# Fitting a helical minibinder to a Copia-like domain

A protein surface that mixes hydrophobic and charged side chains poses a chemical problem: a binder must cover the greasy patches without stranding polar groups away from water. Here that surface belongs to a retrotransposon Copia-like N-terminal domain-containing protein from Amygdaloideae, and the binder is a helical protein of 84 residues. All structures and outcomes are computed rather than measured, so read every effect on binding as a prediction.

Target sequence: MAANSVKIEGLLGLITVKLQEDNFVKWSYQFSSVLRGYDLFDFFNGESQCPPKYCITSEGGVTNEISMAYKQWVQKDLALLSLLVATLSDEVMDHVIGCKTAQEAWENLQERFASVSVV

Starting binder: MSELRILRELLEDPDLSDSEREIVIEFADAHKRLFAALEADDYDPDQEEELRRLAFRFARAKRRVQRHLGRRFRRVARRLRAAQ

This is the structural model for those sequences.
């Protein structure tokens, strides 16, 4: 699938707003709108689920062979995580350190900023 | 426009201090390593943590360039776009 090769550098060019402490709504709208336009937002909102990690052979033997679906999903998720992190300010980036998936990072940002009252 | 082209142009600026040069070199290296890993045909499960580290290293290096050299970076980017 040619679409599995996500070119995050091009997407970075489309996401011109950098997330600061005071512009979450603007950043969130631009980020999600761009990713929805490329059918990639499902990694962030949880609609794309990580497939099973390991294969089982047709002969019934258990293998520790990593499935192709898992490999492709994880590589794509890491590219999208890289994209998201690259749109954050230093201050905001600290809230997603240690996140392992694009969904986890997105949810942490929603939790951080969606609960803050805007005066 | 590739950020590596912009960084290469910045490195040719004779007015960069040694610390500014180091910041540009770090971002260029982080950029190259991350994108090479993301474009590789072979997924290696032992590299998942390394890829995450590369993603954050890239983002931090990018932020350092923006903080210390942001005006120059944007000026070079505009110049290269206008020259195409």

Each step makes one or more substitutions in the current lead, the best design so far, and is compared with it. Residues belong to the binder unless labelled as the target's.

## Helices 3 and 1

Step 1 makes K62R in helix 3, where the lysine only grazes target A86. The calculation strongly favors it, and R62 enters the current lead. The arginine packs against target L12, so its longer reach and flat guanidinium group probably cover surface that lysine misses.

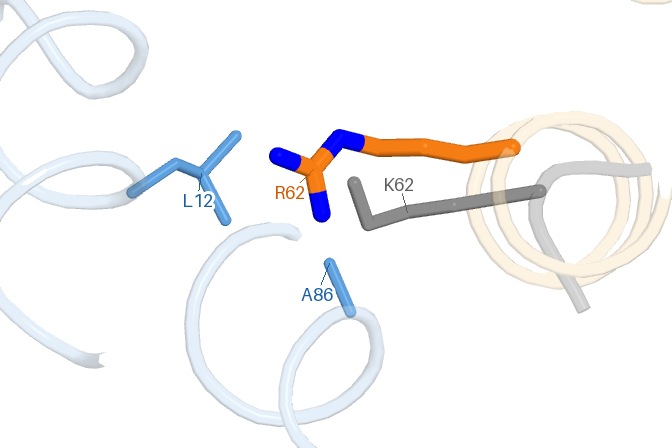
K62R beside target L12 and A86, with the old side chain in gray, the new one in orange and target residues in blue. Dashes in these pictures mark polar contacts in a single prediction; the description keeps to bonds found in a majority of the models.

Step 2 tries F56R, replacing a helix 3 ring that rests on target V85, M93, V96 and I97. The predicted effect is strongly negative, and F56 stays. The variant cannot be placed reliably on the target, probably because this hydrophobic patch offers nothing to compensate a buried charge.

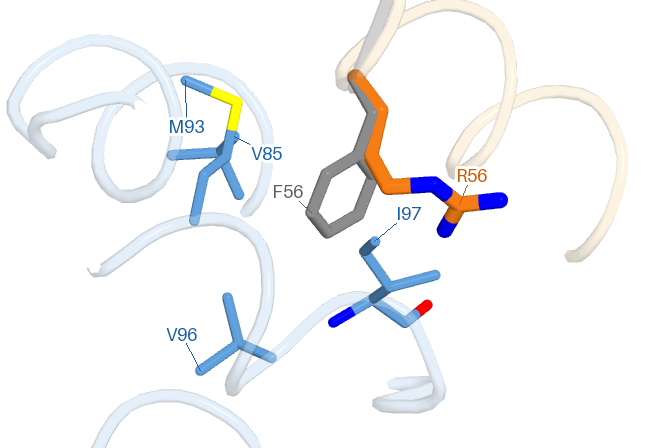
F56R overlaid on the earlier design's pose, with target V85, M93, V96 and I97.

Step 3 makes E3N in helix 1. The glutamate's backbone hydrogen-bonds to target E9, while their negative charges sit close together. The modelled interaction gets weaker, so E3 stays. Asparagine removes the repulsion, keeps the backbone bond, and adds packing and hydrogen bonding with target E9. These contacts do not explain the result.

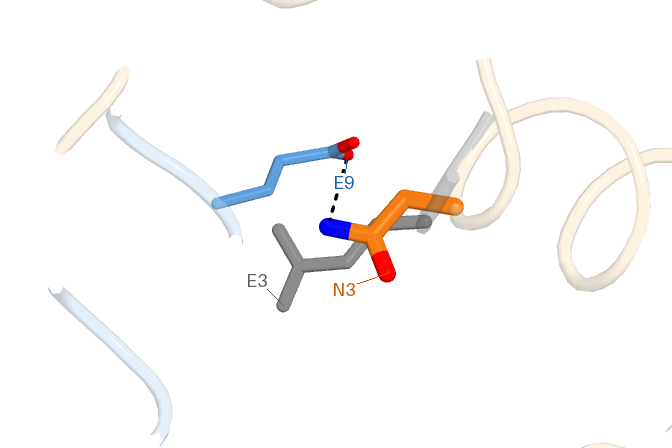
E3N beside target E9.

Step 4 tries R52M in helix 3, where arginine lies against target K100 and hydrogen-bonds to its backbone. The substitution is strongly disfavored by the calculation and is dropped. Methionine packs on target L81 but cannot donate that bond, and E48 loses its own bond to target Y70. The arginine may help anchor this end of the helix.

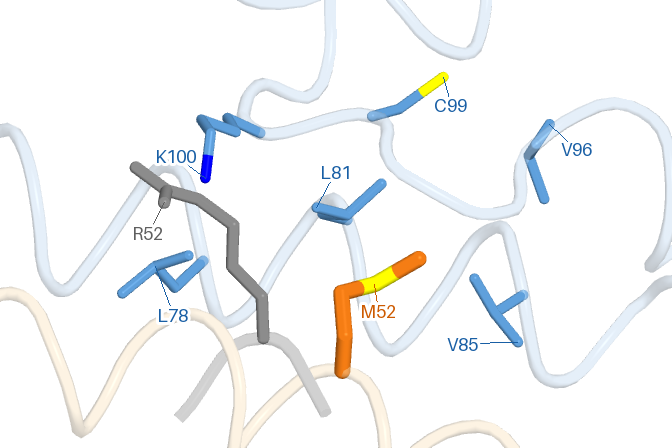
R52M among target L78, L81, V85, V96, C99 and K100.

## Helix 2, the loop and their neighbors

Step 5 combines H31N, L38K, F56S and F58Y. In helix 2, H31 hydrogen-bonds to target E9, while L38 packs on target I8, L78 and A79. In helix 3, F56 covers the patch around target V85, and F58 meets target L12. The modelled interaction gets much weaker, and the current lead stands. No dependable binding geometry emerges. Losing hydrophobic side chains at 38 and 56 is a plausible cause, though no substitution is isolated.

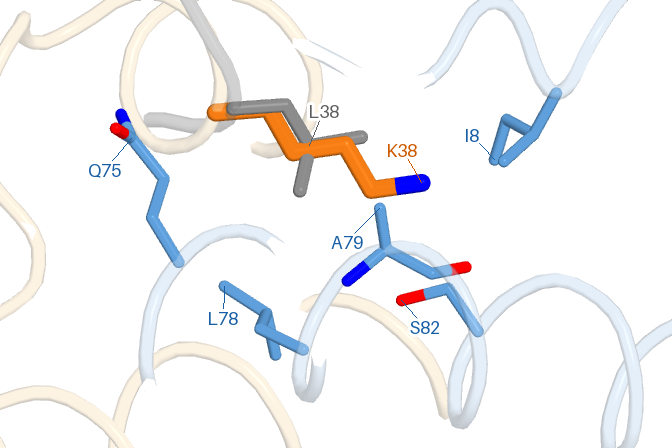
L38K overlaid on the earlier design's pose, with target I8, Q75, L78, A79 and S82.

Step 6 makes E3P, A40L, P45A and R62K. The backbones of E3 and loop residue A40 bond to target E9 and Q75 respectively; P45, also in the loop, touches target I66, and R62 meets target L12. The calculation strongly disfavors the set, so none is kept. The binder's placement becomes uncertain. Undoing step 1 probably contributes, and moving prolines may also disturb the backbone.

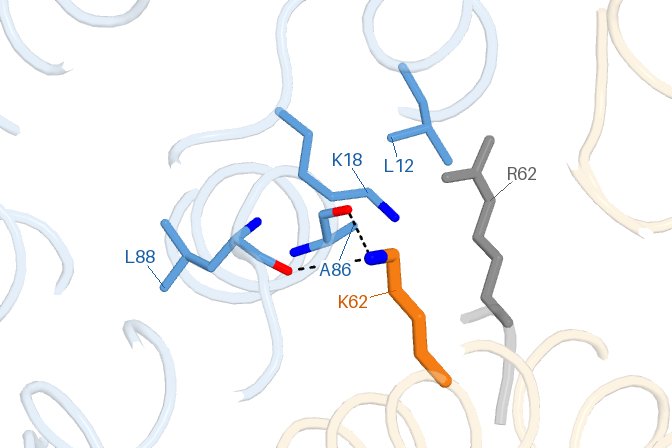
R62K near target L12, K18, A86 and L88.

Step 7 makes E39D in helix 2, where glutamate only brushes target M1, A2 and Q75. The predicted effect is positive, and D39 joins the current lead. Aspartate sits against target S5 and hydrogen-bonds to both its side chain and backbone. The charge is unchanged, so the shorter side chain probably positions the carboxylate better.

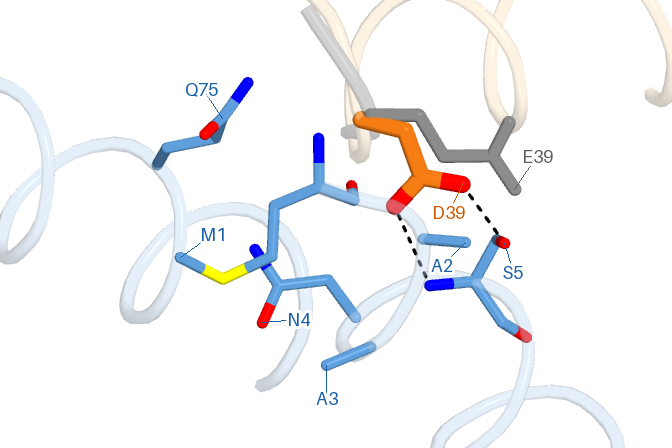
E39D with target M1, A2, A3, N4, S5 and Q75.

Step 8 tries L38A. The leucine packs on target L78 and A79, and its backbone bonds to target N4 and Q75. The modelled interaction gets much weaker, so L38 remains. Alanine retains only the bond to target N4, suggesting that a methyl group is too small to fill this hydrophobic space.

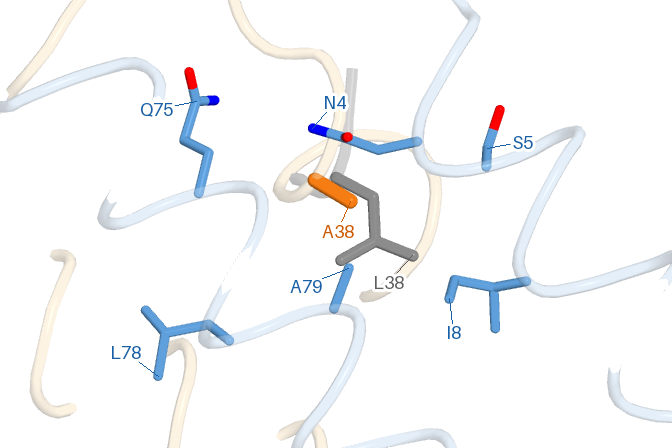
L38A with target N4, S5, I8, Q75, L78 and A79.

Step 9 combines F35W, D41P, Y43F and R63N. F35 in helix 2 touches target S5 and E9. In the loop, D41 has no lasting partner and Y43 meets target V74. R63 in helix 3 bonds to the backbone of target A86 and L88 but lies against the like-charged target K18. The calculation favors the set, and all four enter the current lead.

W35 now spans target I8, E9, A79 and S82, and F43 lies along target K71, V74, Q75 and L78. N63 hydrogen-bonds to target K18, D90 and the L88 backbone. P41 makes no steady contact, and D39 loses its bonds to target S5. Broader aromatic packing and reduced repulsion may both help, but their shares cannot be separated.

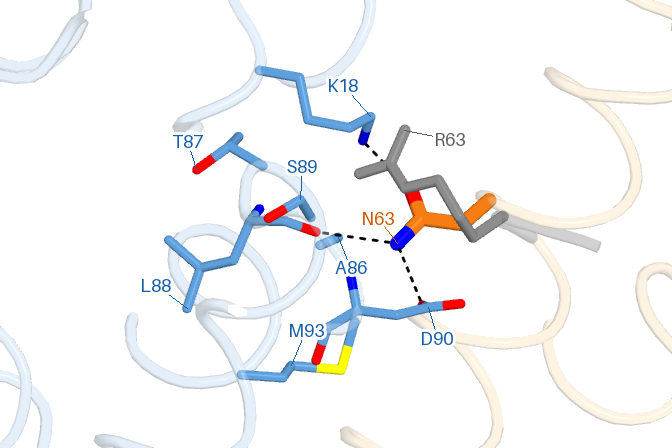
R63N among target K18, A86, L88, S89, D90 and M93.

## The face formed by helices 2 and 3

Step 10 makes E3Q, L34F, A55V and R62A. E3 contacts target E9 and L12. L34 in helix 2 skims target S82, on which A55 in helix 3 packs, and R62 engages target L12 and the A86 backbone. The predicted effect is negative, leaving the current lead unchanged. F34 and V55 add packing around target S82, but Q3 hardly reaches the target and A62 loses steady contact. The losses near target L12 may outweigh the gains.

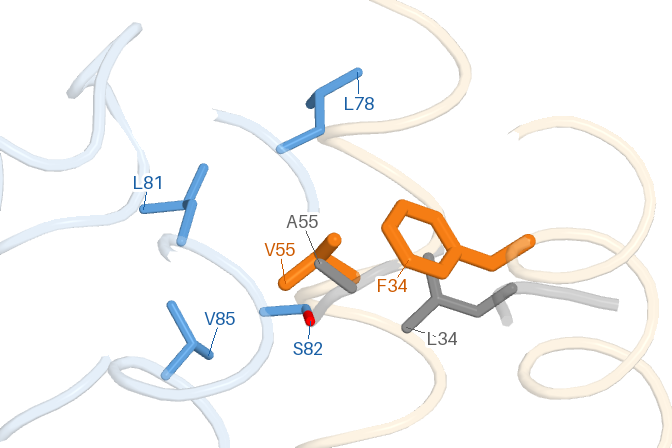
A55V and L34F with target L78, L81, S82 and V85.

Step 11 tries L34N, L51N, F58W and N63K. L34 lies near target S82, L51 in helix 3 rests on target L78, F58 covers target L12 and A86, and N63 bridges target K18 and D90. This combination is strongly disfavored by the calculation and is set aside. N34 bonds to target S82 and W58 also reaches it, but N51 puts an amide against target L78, and K63 gives up the bridge. Losing that bridge and two leucines that may stabilize the fold could account for the result.

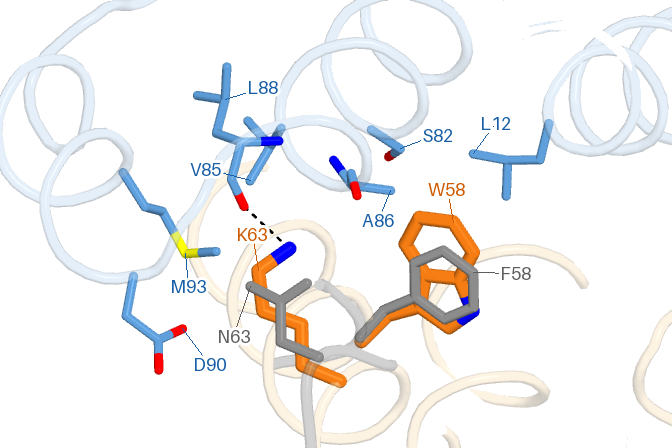
N63K and F58W with target L12, S82, V85, A86, L88, D90 and M93.

Step 12 makes E48S in helix 3, where glutamate leans on target V74 and L78. The modelled interaction is essentially unchanged, and the current lead keeps E48. Serine scarcely reaches either residue, which suggests that this packing contributes little.

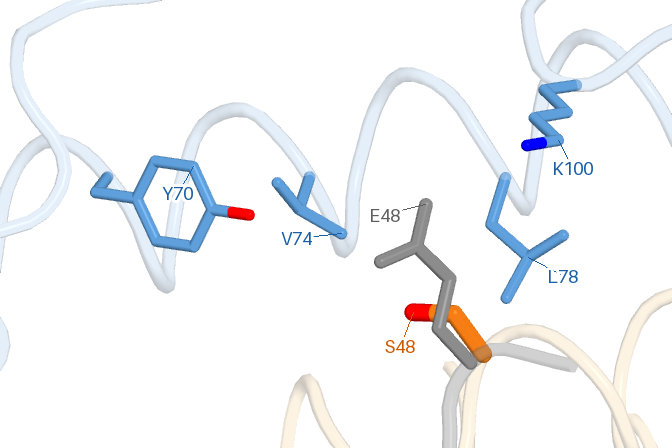
E48S near target Y70, V74, L78 and K100.

Step 13 combines L38I, F43Y, A59N and R67K. L38 and F43 pack around target L78. In helix 3, A59 fits against target V85, A86 and M93, and R67 forms a salt bridge with target D90. The calculation disfavors the set, and it is dropped. I38 keeps the leucine's partners, Y43 loses target K71, and N59 adds hydrogen bonds to target K18 and nearby backbone. K67 loses the salt bridge and E3 disengages, losses that the new bonds may not repay.

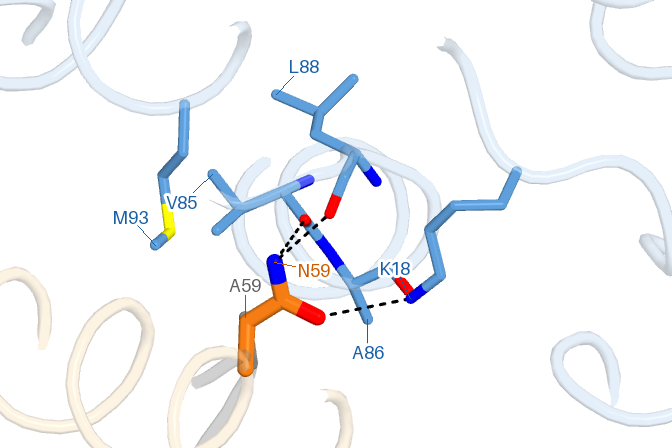
A59N among target K18, V85, A86, L88 and M93.

## Aromatic contacts and the polar rim

Step 14 makes F43Y, A59V, R62G and N63G. F43 lies along the target helix from K71 to L78, A59 meets target V85, A86 and M93, R62 touches target L12, and N63 bonds to target K18 and D90. The predicted effect is strongly negative, so the current lead holds. The model finds no reliable docking arrangement. Adjacent glycines remove side-chain contacts and may loosen helix 3, though the other substitutions could contribute.

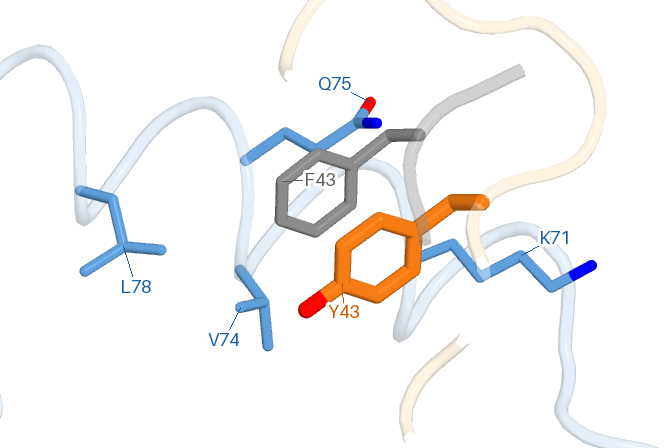
F43Y beside target K71, V74, Q75 and L78.

Step 15 tries W35R, A55T, R62I and R67K. W35 covers target I8, E9, A79 and S82, while A55, R62 and R67 meet target S82, L12 and D90 respectively. The modelled interaction gets much weaker, and nothing carries forward. R35 forms a salt bridge with target E9 but approaches the positive target K7. T55 adds contact with target L78, while I62 and K67 largely disengage. One new ion pair probably cannot replace the ring's packing and both arginines' contacts.

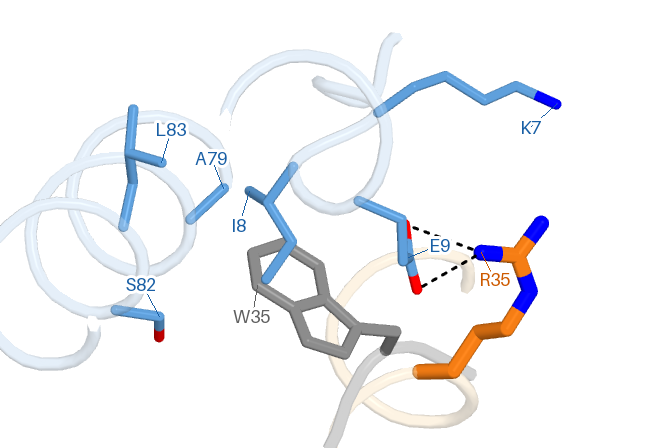
W35R among target K7, I8, E9, A79, S82 and L83.

Step 16 combines E3L, W35F, N63D and Q66E. E3 touches target E9 and L12, W35 reaches from target I8 to S82, N63 bridges target K18 and D90, and Q66 in helix 3 bonds to target K18. The predicted effect is negative, and the set is not kept. D63 forms a salt bridge with target K18, but both it and R67 lose target D90. F35 no longer reaches target A79 or S82, and L3 and E66 make little contact. A thinner polar network and a smaller ring may each play a part.

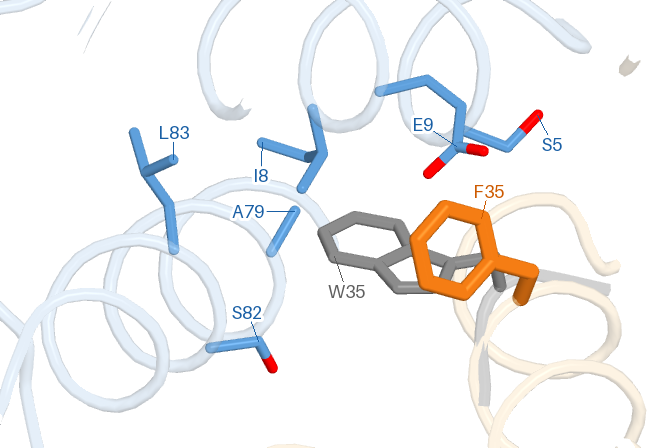
W35F among target S5, I8, E9, A79, S82 and L83.

## The whole interface

The best design is the one from step 9, carrying F35W, E39D, D41P, Y43F, K62R and R63N. The calculation strongly favors it over the start.

Final binder: MSELRILRELLEDPDLSDSEREIVIEFADAHKRLWAALDAPDFDPDQEEELRRLAFRFARARNRVQRHLGRRFRRVARRLRAAQ

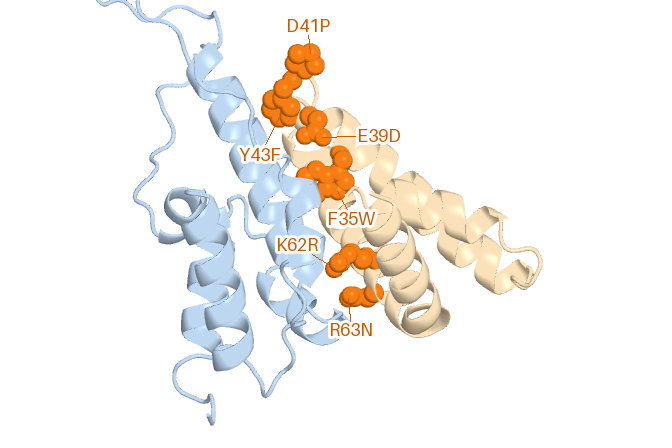
The final complex, with the target in pale blue, the binder in pale orange and side chains that differ from the start as orange spheres.

The predictions favor a hydrophobic center with well-placed polar groups around it. Single substitutions give the clearest evidence: phenylalanine at 56 on target V85, M93, V96 and I97, leucine at 38 on target L78 and A79, and arginines at 52 and 62 reaching target K100 and L12. They also favor glutamate over asparagine at 3, for unclear reasons, and aspartate at 39, although its bonds do not persist in the final model. Position 48 tolerates serine.

Grouped substitutions suggest, less firmly, a large aromatic at 35, phenylalanine at 43, a neutral amide at 63 between target K18 and D90, and arginine at 67. The predictions argue against putting charge on the hydrophobic patch, shrinking L38 or stripping side chains from 62 and 63. They also caution that an added hydrogen bond or salt bridge need not make a better design.